Scientist: The target is lysozyme: MMRISEKGITLIKEFEGCSLTAYPDPGTGGDPWTIGYGWTHSVDGKPVKPGMMIDEATAERLLNTGLVGYENDVSRLVKVKLTQGQFDALVSFAYNLGARTLSSSTLLRKLNAGDYAGAADEFLRWNKAGGKVLNGLTRRREAERALFLS

The starting binder is a 69-residue minibinder: MITKEELKKFMEKHAPPNLAEEFKEEALEIVKNKDKFTKEDLEELLDEISGLGDIKFVMKFIELLSKVD

Computed backbone of the complex, before any changes:
């Protein structure tokens, strides 16, 4: 089973913020409280609460734990051979947009048909929110495409 | 329009941590020099930051925009 490389983790970290103290959920502005790179489950048997603190090593461990589901989803959905960079980019895509989004995407369809170049270009199409193309999303998708092609 | 204070509270609740801290400290040029933000100001800001953090943040920002005159 493929695992995300340090290059893929670095890309995810570049776009995700990290906090060593608990912070509110981006969607609700409150619960579930979050720590590290978006972790909301128990930390060493304790629920995440306001005031909880962790170190960098713990934040890294939680990120790696949280990525396992996405790694498994990419491995299940992709029916063709992947380079490490291709795998990393797909995990990053699923992490940001969801495995369900990947599952139904033209990106995945082209990839599973052996059209790697077409799949790479499909990353660039996932740059909209609220019906509008956003430059920040474009930059994130460009970074993922570059990793996919590396 | 929304006030600087309203934008900072929004960012404290919804933004990725590094970005929220930049707003709290008023480290960004757009925050330093303005007390109020038009819908157009917020659209420009969203366009720049939309790749950061959870997609839920972007969707919440869009919800904020829908409430601004």
């Amino acid at each position: 089973m493929m695992r995300i490389s340090e290059k893929g983790i670095t890309l995810i970290k570049e776009f995700e913020g990290c906090s060593l103290t608990a912070y509110p959920d981006p969607g609700t502005g409150g619960d579930p409280w979050t720590i590290g790179y978006g972790w909301t489950h128990s930390v060493d048997g304790k629920p995440v609460k306001p005031g909880m603190m962790i170190d960098e090593a713990t934040a890294e461990r939680l990120l790696n734990t949280g990525l396992v589901g996405y790694e498994n989803d990419v491995s299940r959905l992709v029916k063709v051979k992947l380079t490490q960079g291709q795998f990393d980019a797909l995990v990053s895509f699923a992490y940001n947009l969801g495995a369900r989004t990947l599952s139904s995407s033209t990106l995945l369809r082209k990839l599973n048909a052996g059209d790697y170049a077409g799949a790479a270009d499909e990353f660039l199409r996932w740059n909209k929110a609220g019906g509008k193309v956003l430059n920040g999303l474009t930059r994130r998708r460009e970074a993922e495409r570059a990793l996919f092609l590396s | 329009m929304i006030t600087k204070e309203e934008l900072k509270k929004f960012m404290e609740k919804h933004a990725p941590p590094n970005l929220a801290e930049e707003f709290k400290e008023e480290a960004l040029e757009i925050v330093k020099n303005k007390d109020k933000f038009t819908k157009e100001d917020l659209e420009e800001l969203l366009d720049e930051i939309s790749g950061l953090g959870d997609i839920k943040f972007v969707m919440k920002f869009i919800e904020l925009l829908s409430k601004v005159d």

Where do they meet?

Colleague: The binder's third helix and the following loop lie against target residues Leu134 to Arg140 and Phe15. Its first helix and the loop after it meet the target loop around Pro26, while its fourth helix reaches Asp25, Leu97 and Ala129. All structures and outcomes here are predicted by a model, and none is measured.

Scientist: Taking that binder as the baseline, what does p.Asn18Ala + p.Leu52Met + p.Lys60Phe do?

Colleague: The variant is a poorer predicted binder. In the baseline, loop residue Leu52 rests on target Phe15, while Asn18 grazes target Gly17 and Cys18, and Lys60 grazes Pro26 and Gly27. The variant has no reliable placement, so no single mutation can be blamed.

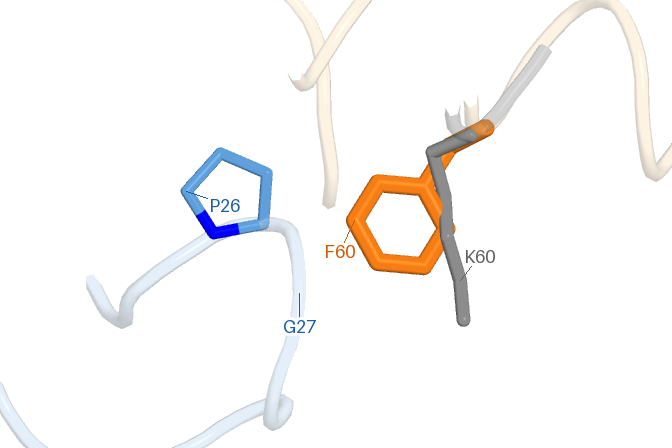
The p.Lys60Phe site near target Pro26 and Gly27, with the old side chain gray, the new one orange and target residues blue. Only one of the repeated predictions is pictured each time, with dashes for its possible hydrogen bonds; the text counts only contacts that most of the models share.

Scientist: What about p.Leu52Phe alone?

Colleague: It is predicted to be tolerated, with no real gain. The ring lies against target Phe15 as leucine does, so either hydrophobic side chain seems to serve. Binder Asp54 loses its contact with target Pro26. The baseline stays.

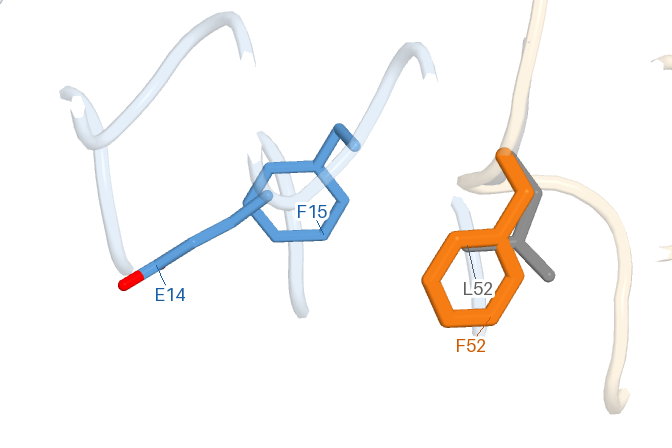
The p.Leu52Phe site beside target Glu14 and Phe15.

Scientist: And p.Lys56Met, in the fourth helix?

Colleague: Predicted binding is essentially unchanged. Methionine gives up the salt bridge to target Asp25 and only brushes Gly27, which binder Lys60 now leans on. The bridge appears dispensable, perhaps because water competes for those charges.

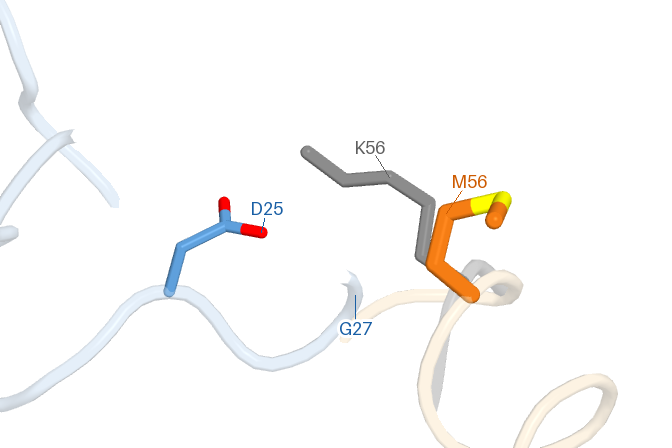
The p.Lys56Met site with target Asp25 and Gly27.

Scientist: Does p.Lys56Arg differ?

Colleague: It too is predicted to be neutral. Arginine preserves the bridge to target Asp25 and adds contact with Gly27, without evident benefit. The baseline keeps lysine.

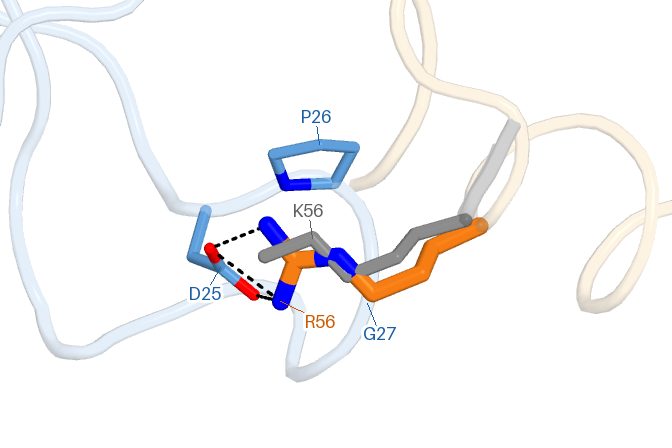
The p.Lys56Arg site with target Asp25, Pro26 and Gly27.

Scientist: How does p.Lys13Phe + p.Pro17His + p.Leu46Tyr fare?

Colleague: It is predicted to be severely damaging. Originally, Lys13 in the first helix touches target Gly29, loop residue Pro17 sits on Ser19 and Tyr23, and Leu46 in the third helix meets Leu134. Larger rings might crowd these spots, but the model finds no dependable arrangement to inspect.

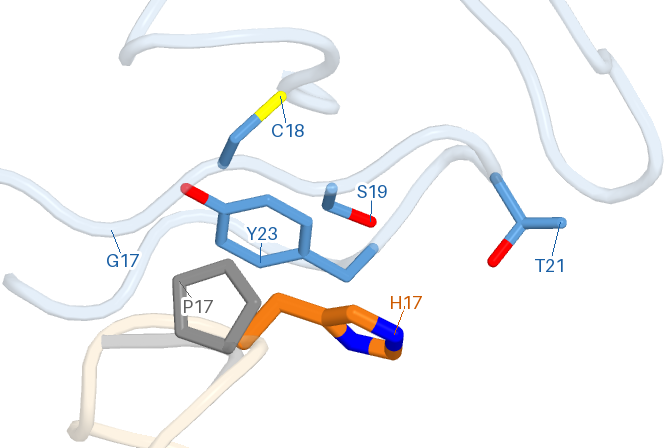
The p.Pro17His site near target Cys18, Ser19 and Tyr23.

Scientist: What happens with p.Asp47Ser, in the third helix?

Colleague: Predicted binding is much stronger. Aspartate hydrogen-bonds to both the side chain and backbone of target Asn135, and pairs backbone to backbone with Gly136. Serine loses the side-chain bond but keeps the backbone ones, adds main-chain pairing with Asn135 and nestles against Leu134. Binder Glu48 now hydrogen-bonds to Asn135 too. A small, uncharged hydroxyl plausibly lets the backbones fit closely without burying a charge. This becomes the baseline.

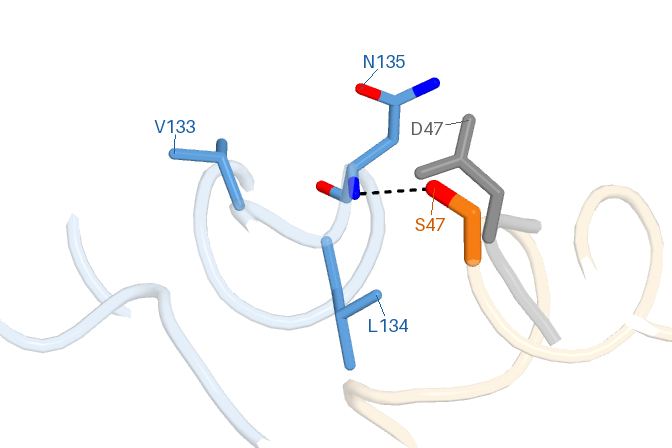
The p.Asp47Ser site beside target Val133, Leu134 and Asn135.

Scientist: From there, what of p.Lys13Tyr + p.Glu48Lys + p.Val58Ile?

Colleague: This set is predicted to destabilize the complex greatly, and no trustworthy pose emerges. In the baseline, Glu48 bonds to target Asn135 and forms a salt bridge with Arg139, which lysine might repel. However, Lys13 by target Gly29 and Val58 near Ala129 and Leu134 also change, so the cause is uncertain.

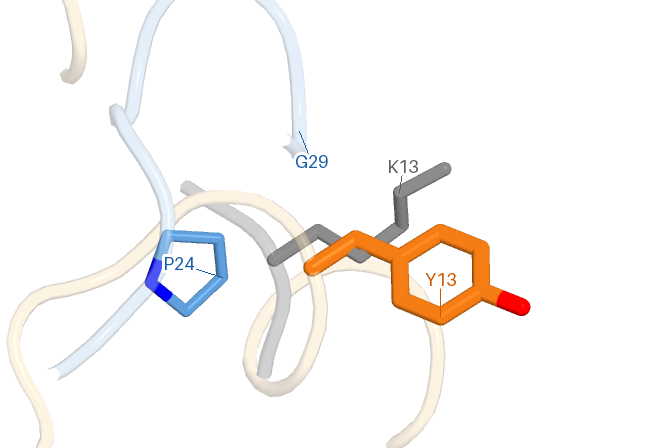
The p.Lys13Tyr site near target Pro24 and Gly29.

Scientist: And p.Ser50Leu + p.Val58Leu + p.Ile62Phe?

Colleague: That is a far poorer predicted binder, with no convincing placement. Ser50, in the third helix, normally hydrogen-bonds to the backbone of target Gly136 and Leu137, which a leucine side chain cannot do. Val58 and Ile62 in the fourth helix lie by target Ala129. All the replacements are larger, so crowding is also possible.

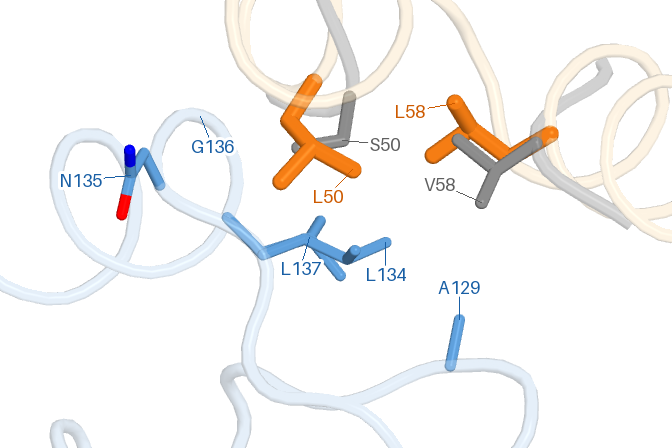
The p.Ser50Leu and p.Val58Leu sites near target Ala129 and Leu134 to Leu137, with the variant superimposed on the earlier design's pose.

Scientist: What does p.Lys13Arg + p.Ile62Leu give?

Colleague: Predicted binding stays about level. Arginine trades lysine's packing on target Gly29 for glancing contact with Pro24, Asp25 and Gly29. Leucine still covers Ala129 and also reaches Gly130. Both preserve the original chemistry, which may explain the tolerance. Neither is retained.

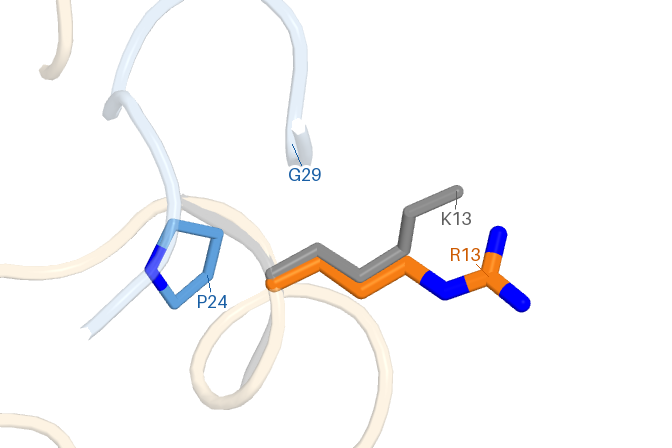
The p.Lys13Arg site near target Pro24 and Gly29.

Scientist: What about the charge reversal p.Glu22Arg?

Colleague: It is predicted to make little difference. Neither side chain at this loop position holds a lasting contact with the target, so the charge presumably matters little. Glutamate stays.

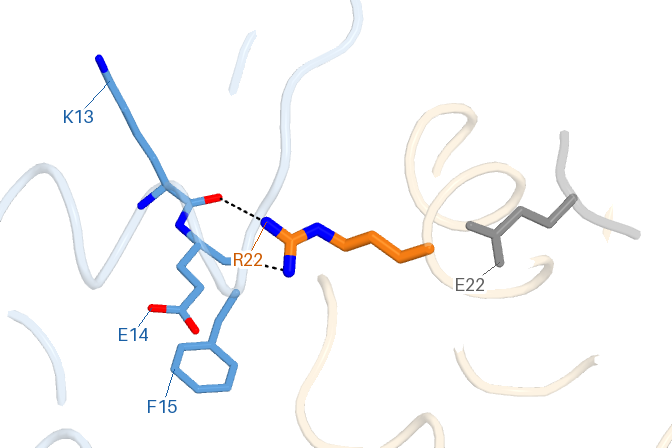
The p.Glu22Arg site with target Lys13, Glu14 and Phe15, the old binder superimposed on the new pose.

Scientist: How about p.His14Tyr + p.Ser50Ala?

Colleague: Predicted binding is much weaker. In the first helix, His14 hydrogen-bonds to the backbone of target Pro26, whereas tyrosine lies against Thr28 and Gly29. Ala50 still fits against target Leu134 and Leu137 but lacks the hydroxyl that bonds to the Gly136 and Leu137 backbone. Either loss could matter.

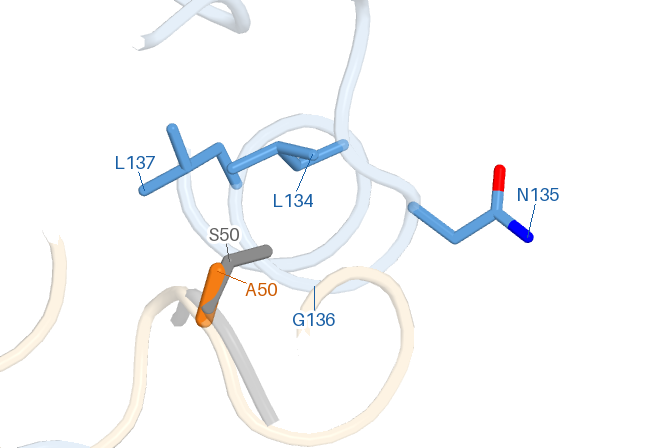
The p.Ser50Ala site beside target Leu134 to Leu137.

Scientist: And p.Leu46Val + p.Val58Ala?

Colleague: The pair is predicted to be highly damaging. Valine at 46 only skims target Leu134, where leucine packs properly, and Ala58 no longer reaches Ala129. Binder Ile55 also loses target Leu97. New contacts appear, from binder Pro16 to target Tyr23 and Pro26 and from Asn18 to Cys18, but they apparently cannot offset the thinner hydrophobic packing.

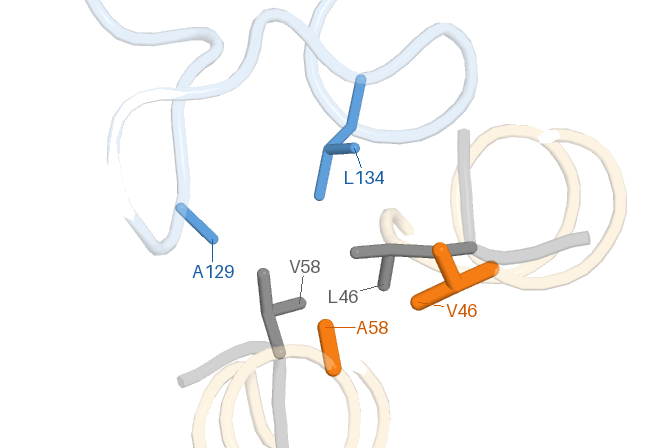
The p.Leu46Val and p.Val58Ala sites with target Ala129 and Leu134.

Scientist: What does p.Val58Gln do by itself?

Colleague: It is predicted to destabilize the complex sharply, leaving no credible pose. Valine's light touch on target Ala129 and Leu134 hardly explains that. Every variant replacing it fares badly, so its compact hydrophobic shape may support the binder's own packing, though only glutamine appears in isolation.

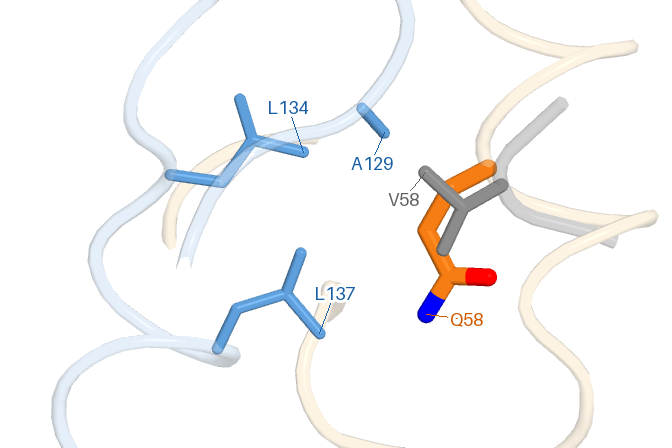
The p.Val58Gln site near target Ala129, Leu134 and Leu137.

Scientist: And p.Gly53Glu?

Colleague: Predicted binding is far weaker, and the binder's position becomes uncertain. This loop glycine uses its backbone to hydrogen-bond with target Arg140 and the main chain of Phe15. Such a close approach probably leaves no room for glutamate, or requires a backbone shape that favors glycine.

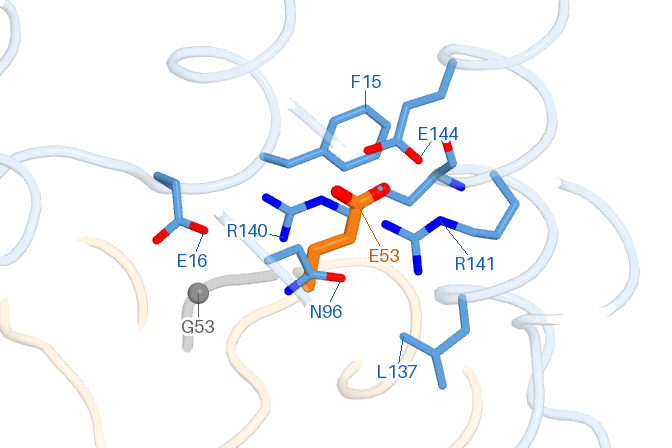
The p.Gly53Glu site among target Phe15, Glu16, Leu137 and Arg140, with the variant superimposed on the earlier design's pose.

Scientist: What comes of p.Asn18Ala + p.Met59Tyr?

Colleague: This is a better predicted binder, and it becomes the baseline. Alanine drops asparagine's faint contacts with target Gly17 and Cys18, while Tyr59 in the fourth helix grazes Ala129 just as methionine does. The contacts don't account for the gain, and neither mutation can take sole credit.

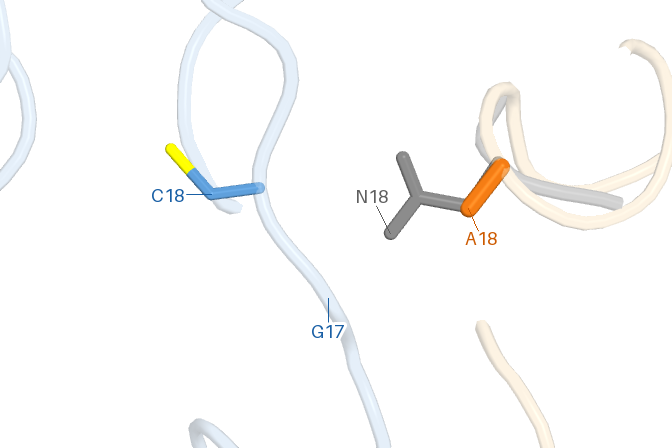
The p.Asn18Ala site near target Gly17 and Cys18.

Scientist: How does p.Ser47Asp + p.Gly51Val + p.Phe57Ser compare?

Colleague: It is predicted to be very damaging. Asp47 loses serine's main-chain pairing with target Asn135 and Gly136 and its contact with Leu134. Val51 presses on Gly136 and lacks the loop glycine's backbone bond to Arg140. Position 57 stays marginal to Pro26. Binder Glu48 also lets go of Asn135 and Arg139, and added packing by Pro16, Lys56 and Tyr59 doesn't compensate. This fits the earlier preference for Ser47, though the other mutations may contribute.

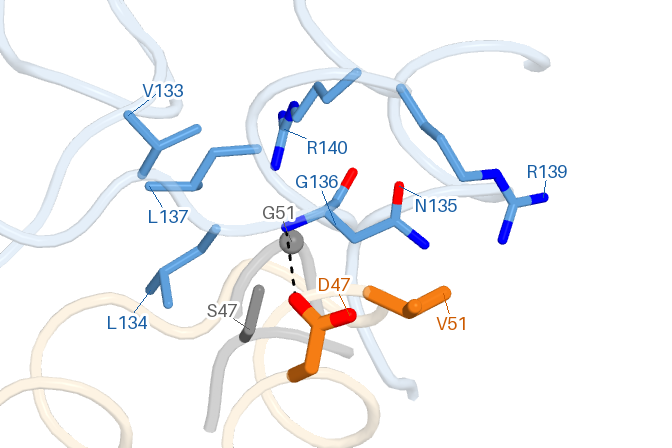
The p.Ser47Asp and p.Gly51Val sites along target Val133 to Leu137, Arg139 and Arg140.

Scientist: What about p.Leu52Phe + p.Asp54Pro + p.Ile55Met?

Colleague: Together they are predicted to be advantageous, and they carry forward. Phe52 sits firmly on target Phe15, which leucine only brushes in this baseline. Pro54 keeps the contact with target Pro26 and may stiffen the turn into the fourth helix. There, flexible Met55 extends isoleucine's contact with Leu97 to Asn96 and Leu137. Binder His14 gains target Thr28 and Pro17 gains Gly17 and Cys18, while Ile62 loses Gly130. Phe52 alone is neutral in the starting binder, so the benefit may lie in the others or the combination.

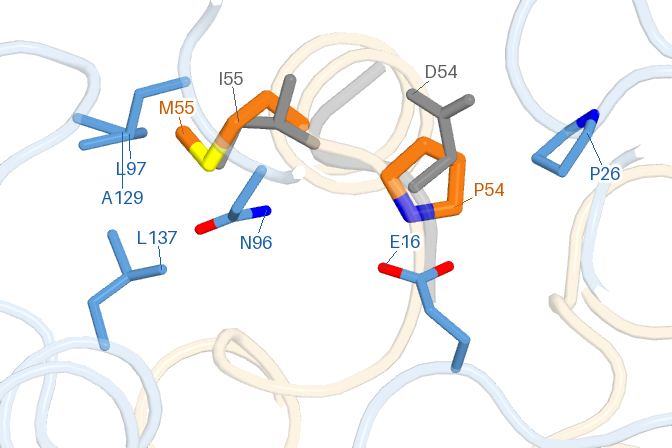
The p.Ile55Met and p.Asp54Pro sites with target Pro26, Asn96, Leu97 and Leu137.

Scientist: And p.His14Tyr + p.Leu65Ile?

Colleague: The pair is predicted to be tolerated, without improvement, so the baseline stands. Tyrosine exchanges the hydrogen bond to target Pro26 for packing along Gly27 to Gly29, and position 65 stays clear of the target. Binder Phe57 and Tyr59 settle onto Pro26 and Ala129, while Lys60 leaves Gly27. This points to p.Ser50Ala as the likelier cause of the earlier drop with Tyr14, although the baselines differ.

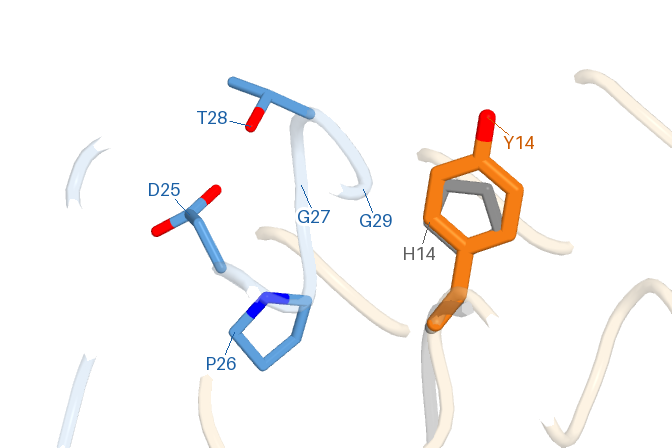
The p.His14Tyr site along target Asp25 to Gly29.

Scientist: Which design comes out best overall?

Colleague: The one carrying p.Asn18Ala + p.Asp47Ser + p.Leu52Phe + p.Asp54Pro + p.Ile55Met + p.Met59Tyr. It is a far better predicted binder than the start, with a confidently modelled interface.

Its sequence is: MITKEELKKFMEKHAPPALAEEFKEEALEIVKNKDKFTKEDLEELLSEISGFGPMKFVYKFIELLSKVD

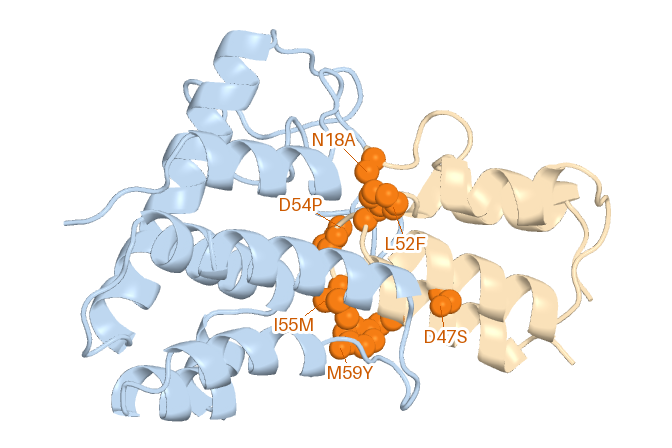
The whole final complex, with the target pale blue, the binder pale orange and side chains that differ from the start as orange spheres.

Scientist: So what does this target want from a binder?

Colleague: The predictions favor a close fit to the backbone of target Asn135 to Leu137, made by small hydroxyl side chains at binder positions 47 and 50. The evidence is direct for Ser47 and indirect for Ser50. Beside them, they favor Glu48 facing target Arg139, and glycine at 53 and probably 51, where the binder's backbone bonds to Arg140.

Around that polar center, they favor hydrophobic packing: binder Leu46 on target Leu134, leucine or phenylalanine at 52 on Phe15, Pro54 on Pro26, Met55 against Leu97 and Leu137, and a compact Val58. Much of this rests on combined mutations. Binder positions 14, 22, 56 and 65 look more forgiving, as do conservative swaps at 13 and 62.

The predictions argue against aspartate at 47, glutamate at 53 and glutamine at 58. More tentatively, they argue against losing the Ser50 hydroxyl, reversing the charge at 48, enlarging Gly51 or shrinking the side chains near target Leu134.